Substitutions in a minibinder against a LysR substrate-binding domain-containing protein

The target, a LysR substrate-binding domain-containing protein from Pseudomonadota: MPRISTCNPCGCFCWPPSTKVWANTSAVVQFLPRDLAQFLSHNRQVRISLEEALSEATIDAVETGRADIGVFADNVPAPGLETFAYRTDQLVLLVPPDHPLAGLDTIAFVDTLDFDYVALNQGSSLLRRLTDAAHRASKVLNVRIQVSSFDGICRMIEAGLGIGVLPRAAVRPELLGAGLRAIELSDAWARRTLYLGVKSRGGLAPEALRLFEFLSGQPPVG

The starting design, a 64-residue minibinder: SKEFVEKLRKELDEAVDKAKAAFKAESKRLKDEGDEEALYDLNLAFNPINHAFSNTRVEIDALA

In silico complex, binder last:
Amino acid sequence: MPRISTCNPCGCFCWPPSTKVWANTSAVVQFLPRDLAQFLSHNRQVRISLEEALSEATIDAVETGRADIGVFADNVPAPGLETFAYRTDQLVLLVPPDHPLAGLDTIAFVDTLDFDYVALNQGSSLLRRLTDAAHRASKVLNVRIQVSSFDGICRMIEAGLGIGVLPRAAVRPELLGAGLRAIELSDAWARRTLYLGVKSRGGLAPEALRLFEFLSGQPPVG
Amino acid sequence: SKEFVEKLRKELDEAVDKAKAAFKAESKRLKDEGDEEALYDLNLAFNPINHAFSNTRVEIDALA
């Protein structure tokens, strides 16, 4: 039976409430599109509102009820939430084809820091991870250009404006075919976990709970 | 029994709340002292620990 909602006294039709998901750029670009497509193919009546935001804002949105489910970086703590591992990724260094580093298969991050970087905007958890790693090595990350997306990073690197770190899955295959090199970072922190967070599983509406269970792989709440 | 599961869940939640309060206090102390390196390490450790808390709650709920 289709569910019909009304939101005013005149009985006008209103759209059913959406399950609200907030997620950082890494989750939105790498994992959520395929996962949501698979989920929605078996849950046709569920509506999803997806907001891309920084990890801190995502956590706050879930804590305050503006979002049902959040996806955020492993280096941003969420003590007010129940949290579950979602996906892992591997960071790589992307360089143009004739770059001095292009012949390498692996590299330590510290050995890349003499070159100009293209990076995500200030406040991103990935940029913070890189700047923290540089600082721990008593070095400076020289960010020449900041952009708002992984595709933007790739475009700037392709134009010869620097090098950059991004998840391996975010590197489009055609860039590798064009001769750009994705070099694995050997650093332990370059393998990352993205986390799901909810205020509480018991407080989720049925549709949001089903999405959470699908994304997290958790058994139904009994 | 559901009564047993509720008691076990309550005991876990109380212990988890105490652990989270301790984490928050230490995080605040390190931030106030400006010890950025120790604060970074503490923050990175939190989500794996909280994940273990959350998974334990899932296991308790599965007994119901």

The site centred on a target loop running from Asp74 to Leu81, which included Pro77 and Pro79, and on the following strand, Glu82 to Ala85. Target Arg136, Tyr195, Arg201 and Gln218 also took part. The binder's second helix lay along this surface, while its first helix met the two prolines. All structures and binding effects described here were predicted by computation, and none was measured. Each trial altered the parent sequence, meaning the best design up to that point. Residues mentioned with numbers up to 64 belong to the binder, and the rest to the target.

Trial 1 combined p.Phe46Trp and p.Asn47Tyr in the second helix. For this variant, predicted binding to the target deteriorated. Asn47 had hydrogen bonded to the backbone of target Asp74, Val76 and Ala78. Tyrosine bonded to Ala73 and Val76 instead and touched a broader surface, while Trp46 kept Pro79 but lost Pro77, as did binder Phe23. The larger rings may have shifted the binder against the loop, though their effects were not separated.

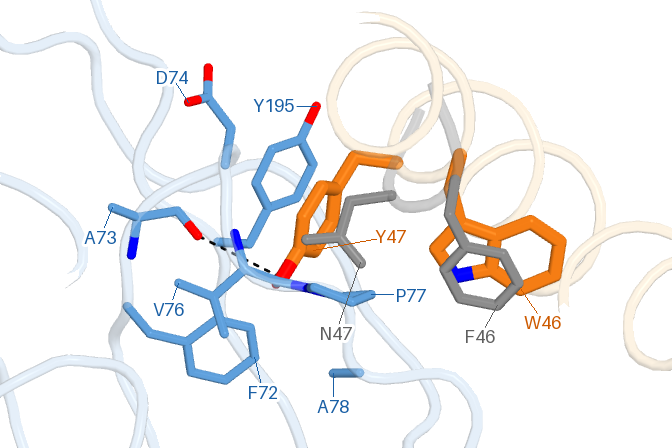
The p.Asn47Tyr and p.Phe46Trp substitutions near target Ala73, Asp74, Val76, Pro77 and Tyr195, with old side chains gray, new ones orange and target residues blue. Dashes in these pictures mark polar contacts in a single prediction; the description keeps to bonds found in a majority of the models.

Trial 2 introduced p.Ser27Glu and p.Asp32Glu in the first helix, and p.Glu37Asp and p.Asn43Tyr in the second. With these in place, the binder was predicted to outperform the parent sequence, and all four were carried forward. Asp37 kept the salt bridge to target Arg136, packed against it, and added hydrogen bonds to Arg136 and His135. Tyr43 met Pro77 as asparagine had, but with an aromatic face, generally a good partner for proline. Positions 27 and 32 made no lasting contact, so 37 and 43 seemed the likelier contributors.

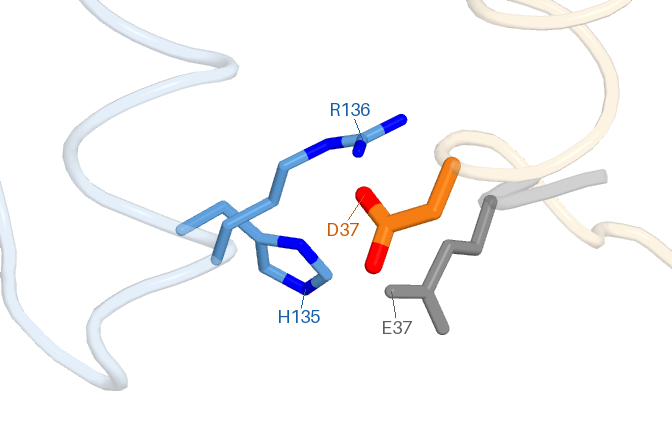
The p.Glu37Asp substitution beside target His135 and Arg136.

Trial 3 paired p.Lys20Met in the first helix with p.Pro48Glu in the second. Once both were included, binding was expected to decrease relative to the parent sequence. Methionine still rested on target Pro79 but could not supply lysine's hydrogen bond to its backbone. Glu48 gained a hydrogen bond to Tyr195, which proline had only grazed, and binder Tyr40 lost contact with target Asp132. These mixed changes did not identify the costly substitution.

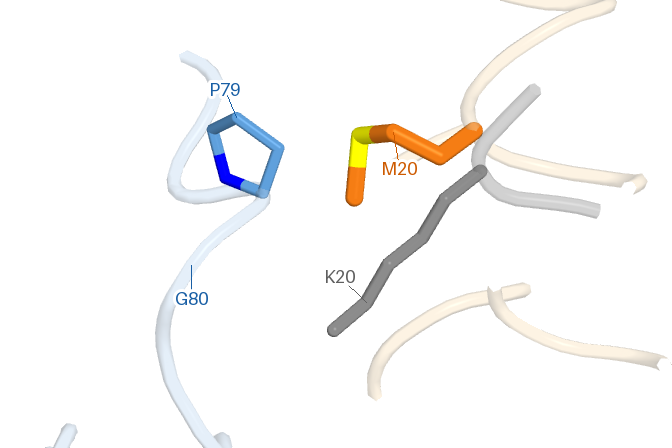
The p.Lys20Met substitution beside target Pro79 and Gly80.

Trial 4 made p.Asp41Trp, p.Asn47His and p.Arg57Asp, all in the second helix. For this variant, modelled binding deteriorated sharply. It could not be placed reliably on the target, leaving only the old contacts as evidence. Asp41 had formed a salt bridge with target Arg136, Arg57 another with Glu82, and Asn47 had bonded to the loop backbone. Removing one charge, reversing another and replacing the amide plausibly disrupted attachment along the helix.

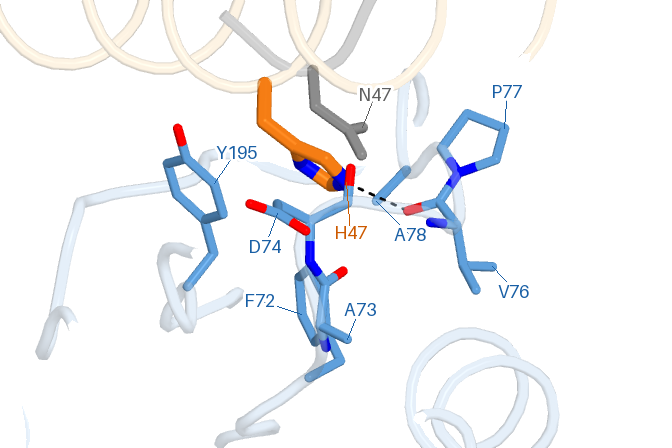
The p.Asn47His substitution among target Asp74, Val76, Ala78 and Tyr195.

Trial 5 combined p.Lys24Tyr in the first helix with p.Pro48Glu. With this pair in place, the binder outperformed the parent sequence in the prediction, and both were kept. Lys24 had scarcely reached target Pro79, whereas tyrosine packed against it. Glu48 only brushed Tyr195. Binder Asn47 and His51 regained hydrogen bonds to the backbone of Ala78 and Ala85, respectively, while Lys20 lost its bond to Pro79. Because p.Pro48Glu had also appeared in trial 3, the new ring against proline was the more persuasive explanation, although it was not tested alone.

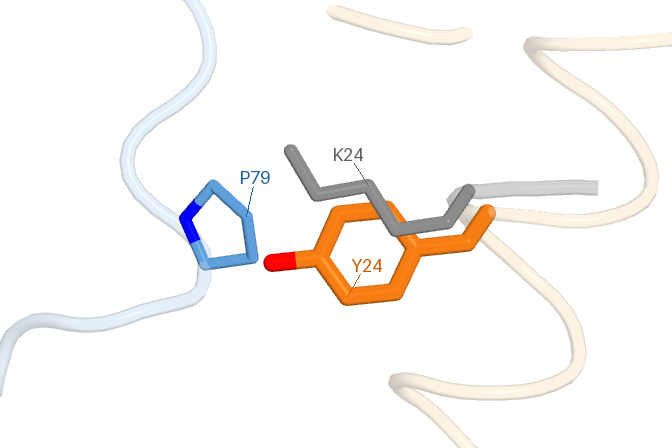
The p.Lys24Tyr substitution beside target Pro79.

Trial 6 made p.Leu44Gly and p.Arg57Leu in the second helix. Once these were introduced, binding was expected to fall far below that of the parent sequence. No dependable bound arrangement emerged. Leu44 had covered target Asp74 and Asn75, and Arg57 had paired with Glu82. Glycine offers no side chain for packing and tends to destabilize helices, while leucine cannot form a salt bridge, so either could have contributed.

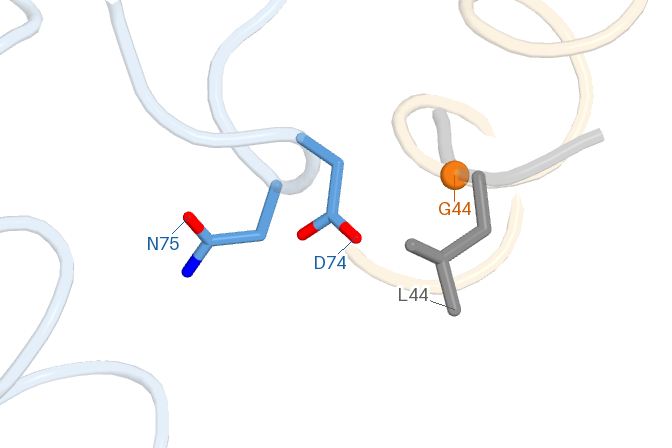
The p.Leu44Gly substitution beside target Asp74 and Asn75.

Trial 7 paired p.Phe23Ser in the first helix with p.Leu44Arg. For this variant, computed binding worsened greatly. Phe23 had lain against target Pro77 and Pro79, and serine held neither. Arg44 exchanged leucine's packing for a salt bridge with Asp74. The added charge pair apparently could not make up for the nonpolar contact lost across the two positions.

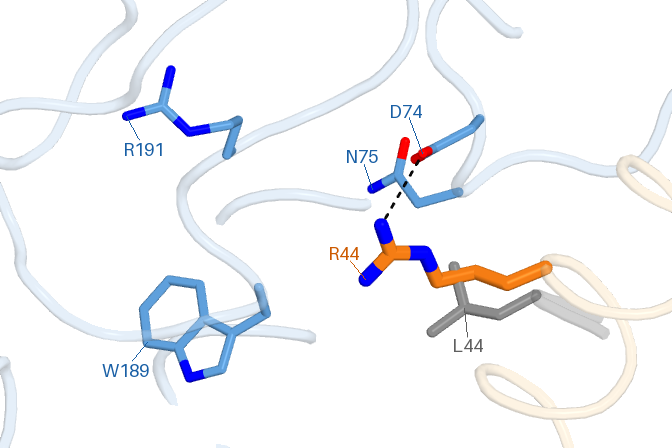
The p.Leu44Arg substitution with target Asp74, Asn75, Trp189 and Arg191.

Trial 8 introduced p.Leu44Lys, p.Asn47Leu and p.Glu48Asp. With these in place, the binder was predicted to underperform the parent sequence by a wide margin. Lys44 formed a salt bridge with target Asp74, and Asp48 hydrogen bonded to Tyr195. Leu47 touched Asp74, Thr83 and Tyr195, but its side chain could not reproduce asparagine's bonds to the loop backbone. Binder Asn50 also lost its bond to Thr83. Leaving polar backbone groups without a partner was a plausible cost, though the loss of Leu44 could also have mattered.

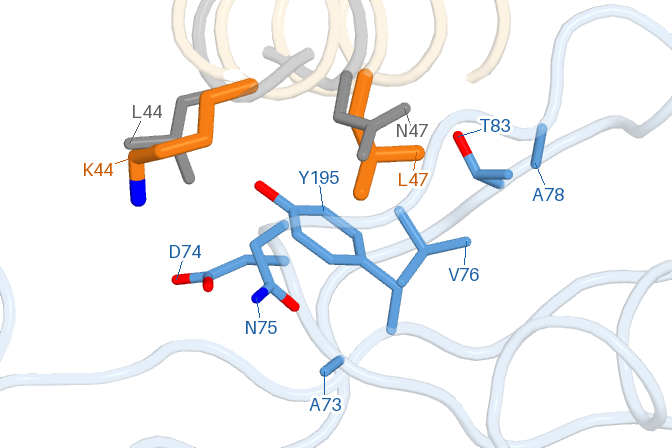
The p.Asn47Leu and p.Leu44Lys substitutions among target Asp74, Asn75, Val76, Thr83 and Tyr195.

Trial 9 combined p.Lys20Tyr with p.His51Trp in the second helix. Once both were included, expected binding dropped steeply relative to the parent sequence. The variant's position on the target was uncertain. Lys20 had rested on target Pro79, and His51 had fitted against Phe84, Ala85 and Tyr195 while bonding to the Ala85 backbone. Tryptophan may have been too bulky for that space, but there were no reliable new contacts to confirm this.

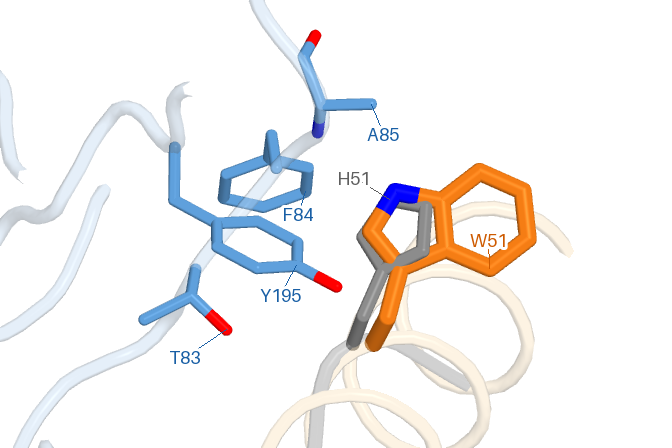
The p.His51Trp substitution, overlaid on the parent's pose, with target Thr83, Phe84, Ala85 and Tyr195.

Trial 10 made p.Lys20Asn, p.Tyr24Gln, p.Tyr43Phe and p.Ser54Asn. For this variant, predicted binding deteriorated severely, and no trustworthy complex was obtained. In the parent sequence, Lys20 and Tyr24 had contacted target Pro79, and Tyr43 had contacted Pro77. Ser54, in the second helix, had sat against Glu82 to Phe84 and bonded to the Thr83 backbone. Weaker proline packing and crowding at the strand were both possible.

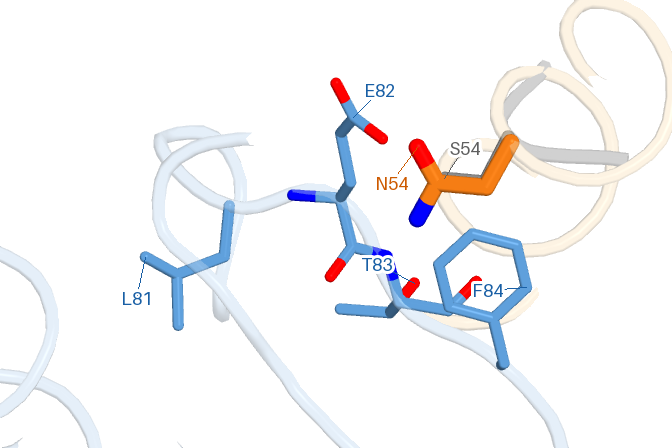
The p.Ser54Asn substitution, overlaid on the parent's pose, along target Leu81 to Phe84.

Trial 11 paired p.His51Asn with p.Ser54Asn. With these in place, the modelled binder underperformed the parent sequence. Both asparagines preserved the hydrogen bonds to the target strand's backbone. However, position 51 stopped packing against Phe84 and Ala85, position 54 stopped packing against Thr83, and binder Arg57 lost its salt bridge with Glu82. Other contacts appeared, including a bond from binder Asn55 to Gln218, so the contacts gave no clear reason for the decline.

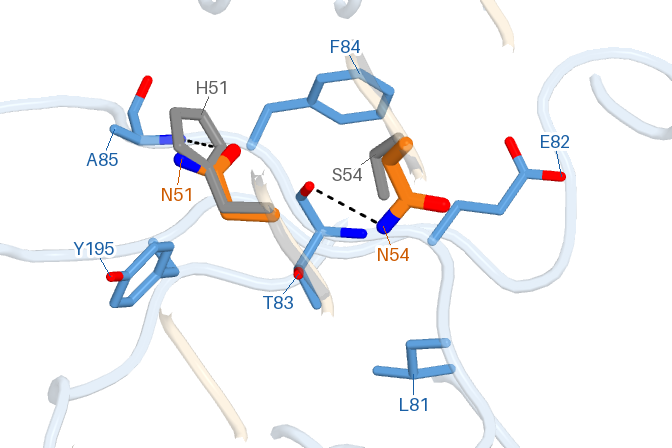
The p.Ser54Asn and p.His51Asn substitutions with target Leu81 to Ala85 and Tyr195.

Trial 12 introduced p.Lys20Met, p.Tyr43Phe and p.Leu44Gln. Once all three were made, binding was expected to decrease greatly relative to the parent sequence. No convincing placement was found. The replaced residues had all touched the target loop, at Pro79, Pro77, and Asp74 with Asn75, respectively. Another large decline involving Leu44 suggested that its nonpolar packing mattered, although it had always been changed alongside other residues.

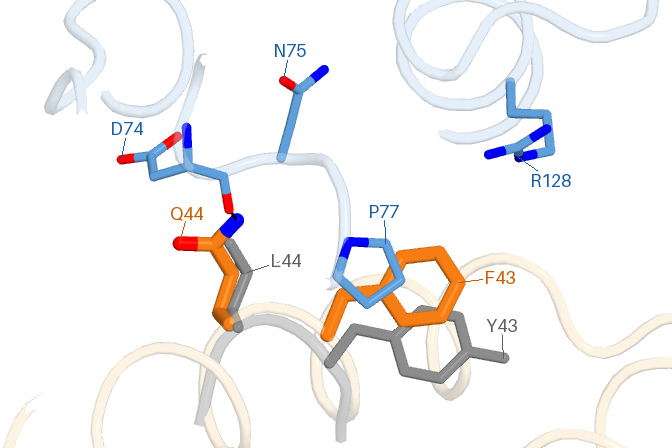
The p.Leu44Gln and p.Tyr43Phe substitutions with target Asp74, Asn75, Pro77 and Arg128.

Trial 13 combined p.Arg29Lys in the first helix with p.His51Ser and p.Glu59Ala in the second. For this variant, predicted binding improved, and it became the parent sequence. Ser51 kept contact with target Tyr195 and bonded to the backbone of Thr83 in place of Ala85. Elsewhere, binder Tyr40 gained a hydrogen bond to Arg129, Tyr43 reached Asn75 and Asn55 met Phe84, although the Arg57 salt bridge and the bond from Asn47 to Ala78 disappeared. Positions 29 and 59 had no persistent target contact. The small serine may have let the helix settle better against the strand, but indirect effects of the other substitutions remained possible.

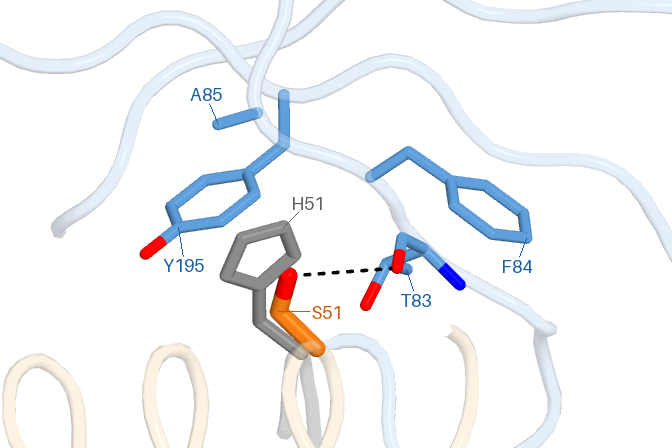
The p.His51Ser substitution beside target Thr83, Phe84, Ala85 and Tyr195.

Trial 14 made p.Glu27Ala, p.Asp37Glu, p.Tyr43Asn and p.Ser51Asn. With these in place, the binder was predicted to fall far short of the parent sequence, and its binding geometry was unresolved. Tyr43 had covered target Asn75 and Pro77, while Glu27 had only skimmed Pro77. Asp37 had paired with Arg136, and Ser51 had bonded to Thr83. Losing the aromatic ring while lengthening two short polar side chains could have spoiled the fit in several places.

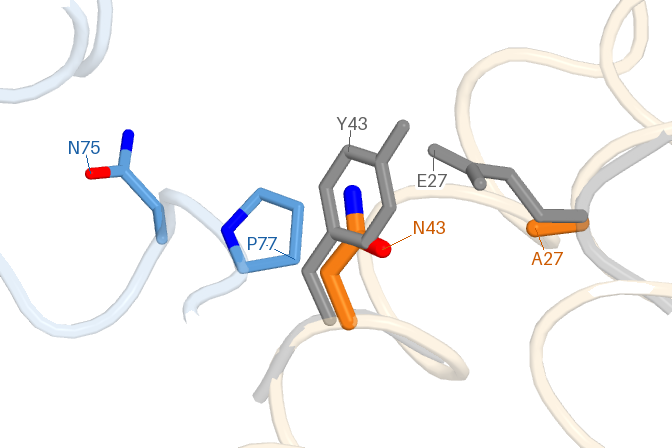
The p.Tyr43Asn and p.Glu27Ala substitutions, overlaid on the parent's pose, near target Asn75 and Pro77.

Trial 15 paired p.Lys20Tyr with p.Tyr24Leu. Once both were included, binding was expected to weaken relative to the parent sequence. Tyr20 touched target Pro79 as lysine had, but Leu24 no longer held that proline, and binder Phe23 lost it too. A ring at position 20 apparently did not replace one at 24.

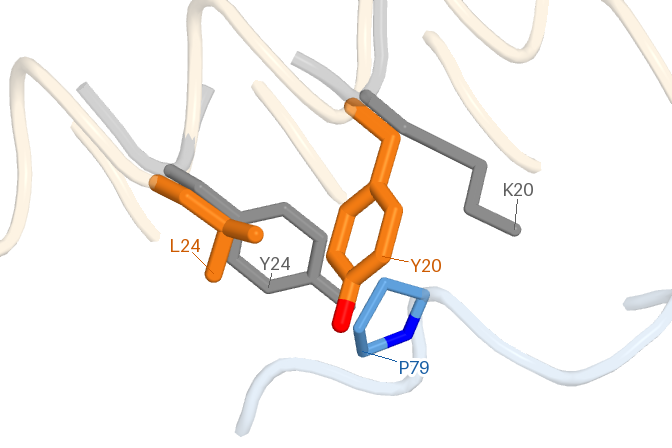
The p.Lys20Tyr and p.Tyr24Leu substitutions beside target Pro79.

Trial 16 introduced p.Glu27Ile, p.Asp37Ser, p.Ser54Ala and, at the binder's C terminus, p.Ala64Leu. For this variant, computed binding deteriorated sharply. Ser37 made a backbone hydrogen bond with target Arg136 but lacked the salt bridge. Ala54 still touched Phe84 but had no hydroxyl for the Thr83 backbone. Binder Tyr40 also lost Asn75 and Arg129, and Phe23 lost Pro79. Neither Ile27 nor Leu64 engaged the target consistently, so the lost polar interactions at 37 and 54 were the likelier causes.

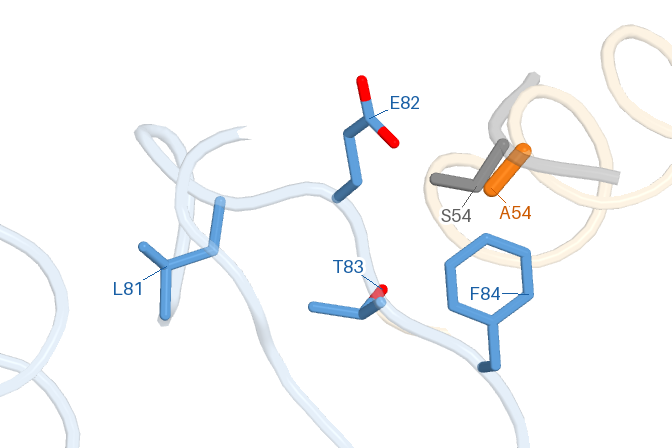
The p.Ser54Ala substitution along target Leu81 to Phe84.

The best design overall came from trial 13 and was predicted to bind far better than the starting design, with a confidently modelled interface. It carried p.Lys24Tyr, p.Ser27Glu, p.Arg29Lys, p.Asp32Glu, p.Glu37Asp, p.Asn43Tyr, p.Pro48Glu, p.His51Ser and p.Glu59Ala.

Its sequence: SKEFVEKLRKELDEAVDKAKAAFYAEEKKLKEEGDEDALYDLYLAFNEINSAFSNTRVAIDALA

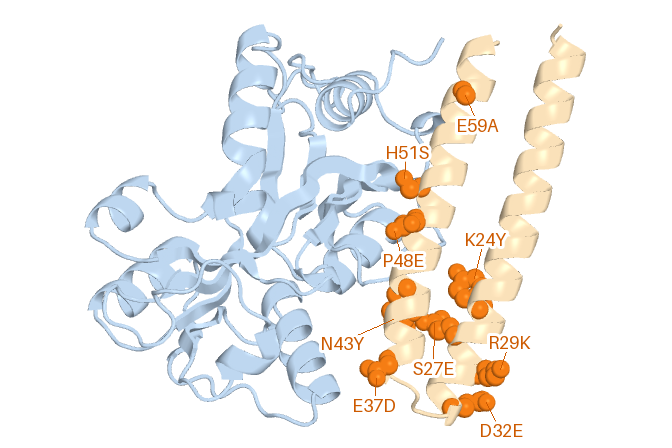
The whole final complex, with the target pale blue, the binder pale orange and side chains that differ from the start as orange spheres.

Since every trial changed several residues, preferences at single positions remained inferences. The predictions favored aromatic side chains at binder positions 23, 24, 43 and 46 around target Pro77 and Pro79, with Lys20 alongside and Leu44 against Asp74 and Asn75. They also favored compact polar residues that could hydrogen bond to the target backbone: Asn47 and Asn50 at the loop, and Ser51 and Ser54 at Thr83. Around this core, acidic Asp37 and Asp61 paired with target Arg136 and Arg201, Tyr40 bonded to Arg129, and Asn55 and Val58 covered Phe84.

The predictions disfavored variants that removed the rings at 23, 24 or 43, replaced Asn47 or Ser54, put tryptophan at 51, or exchanged Leu44 for glycine or a polar or charged residue. Even a new salt bridge to target Asp74 did not rescue predicted binding when existing packing or backbone hydrogen bonds were given up with it.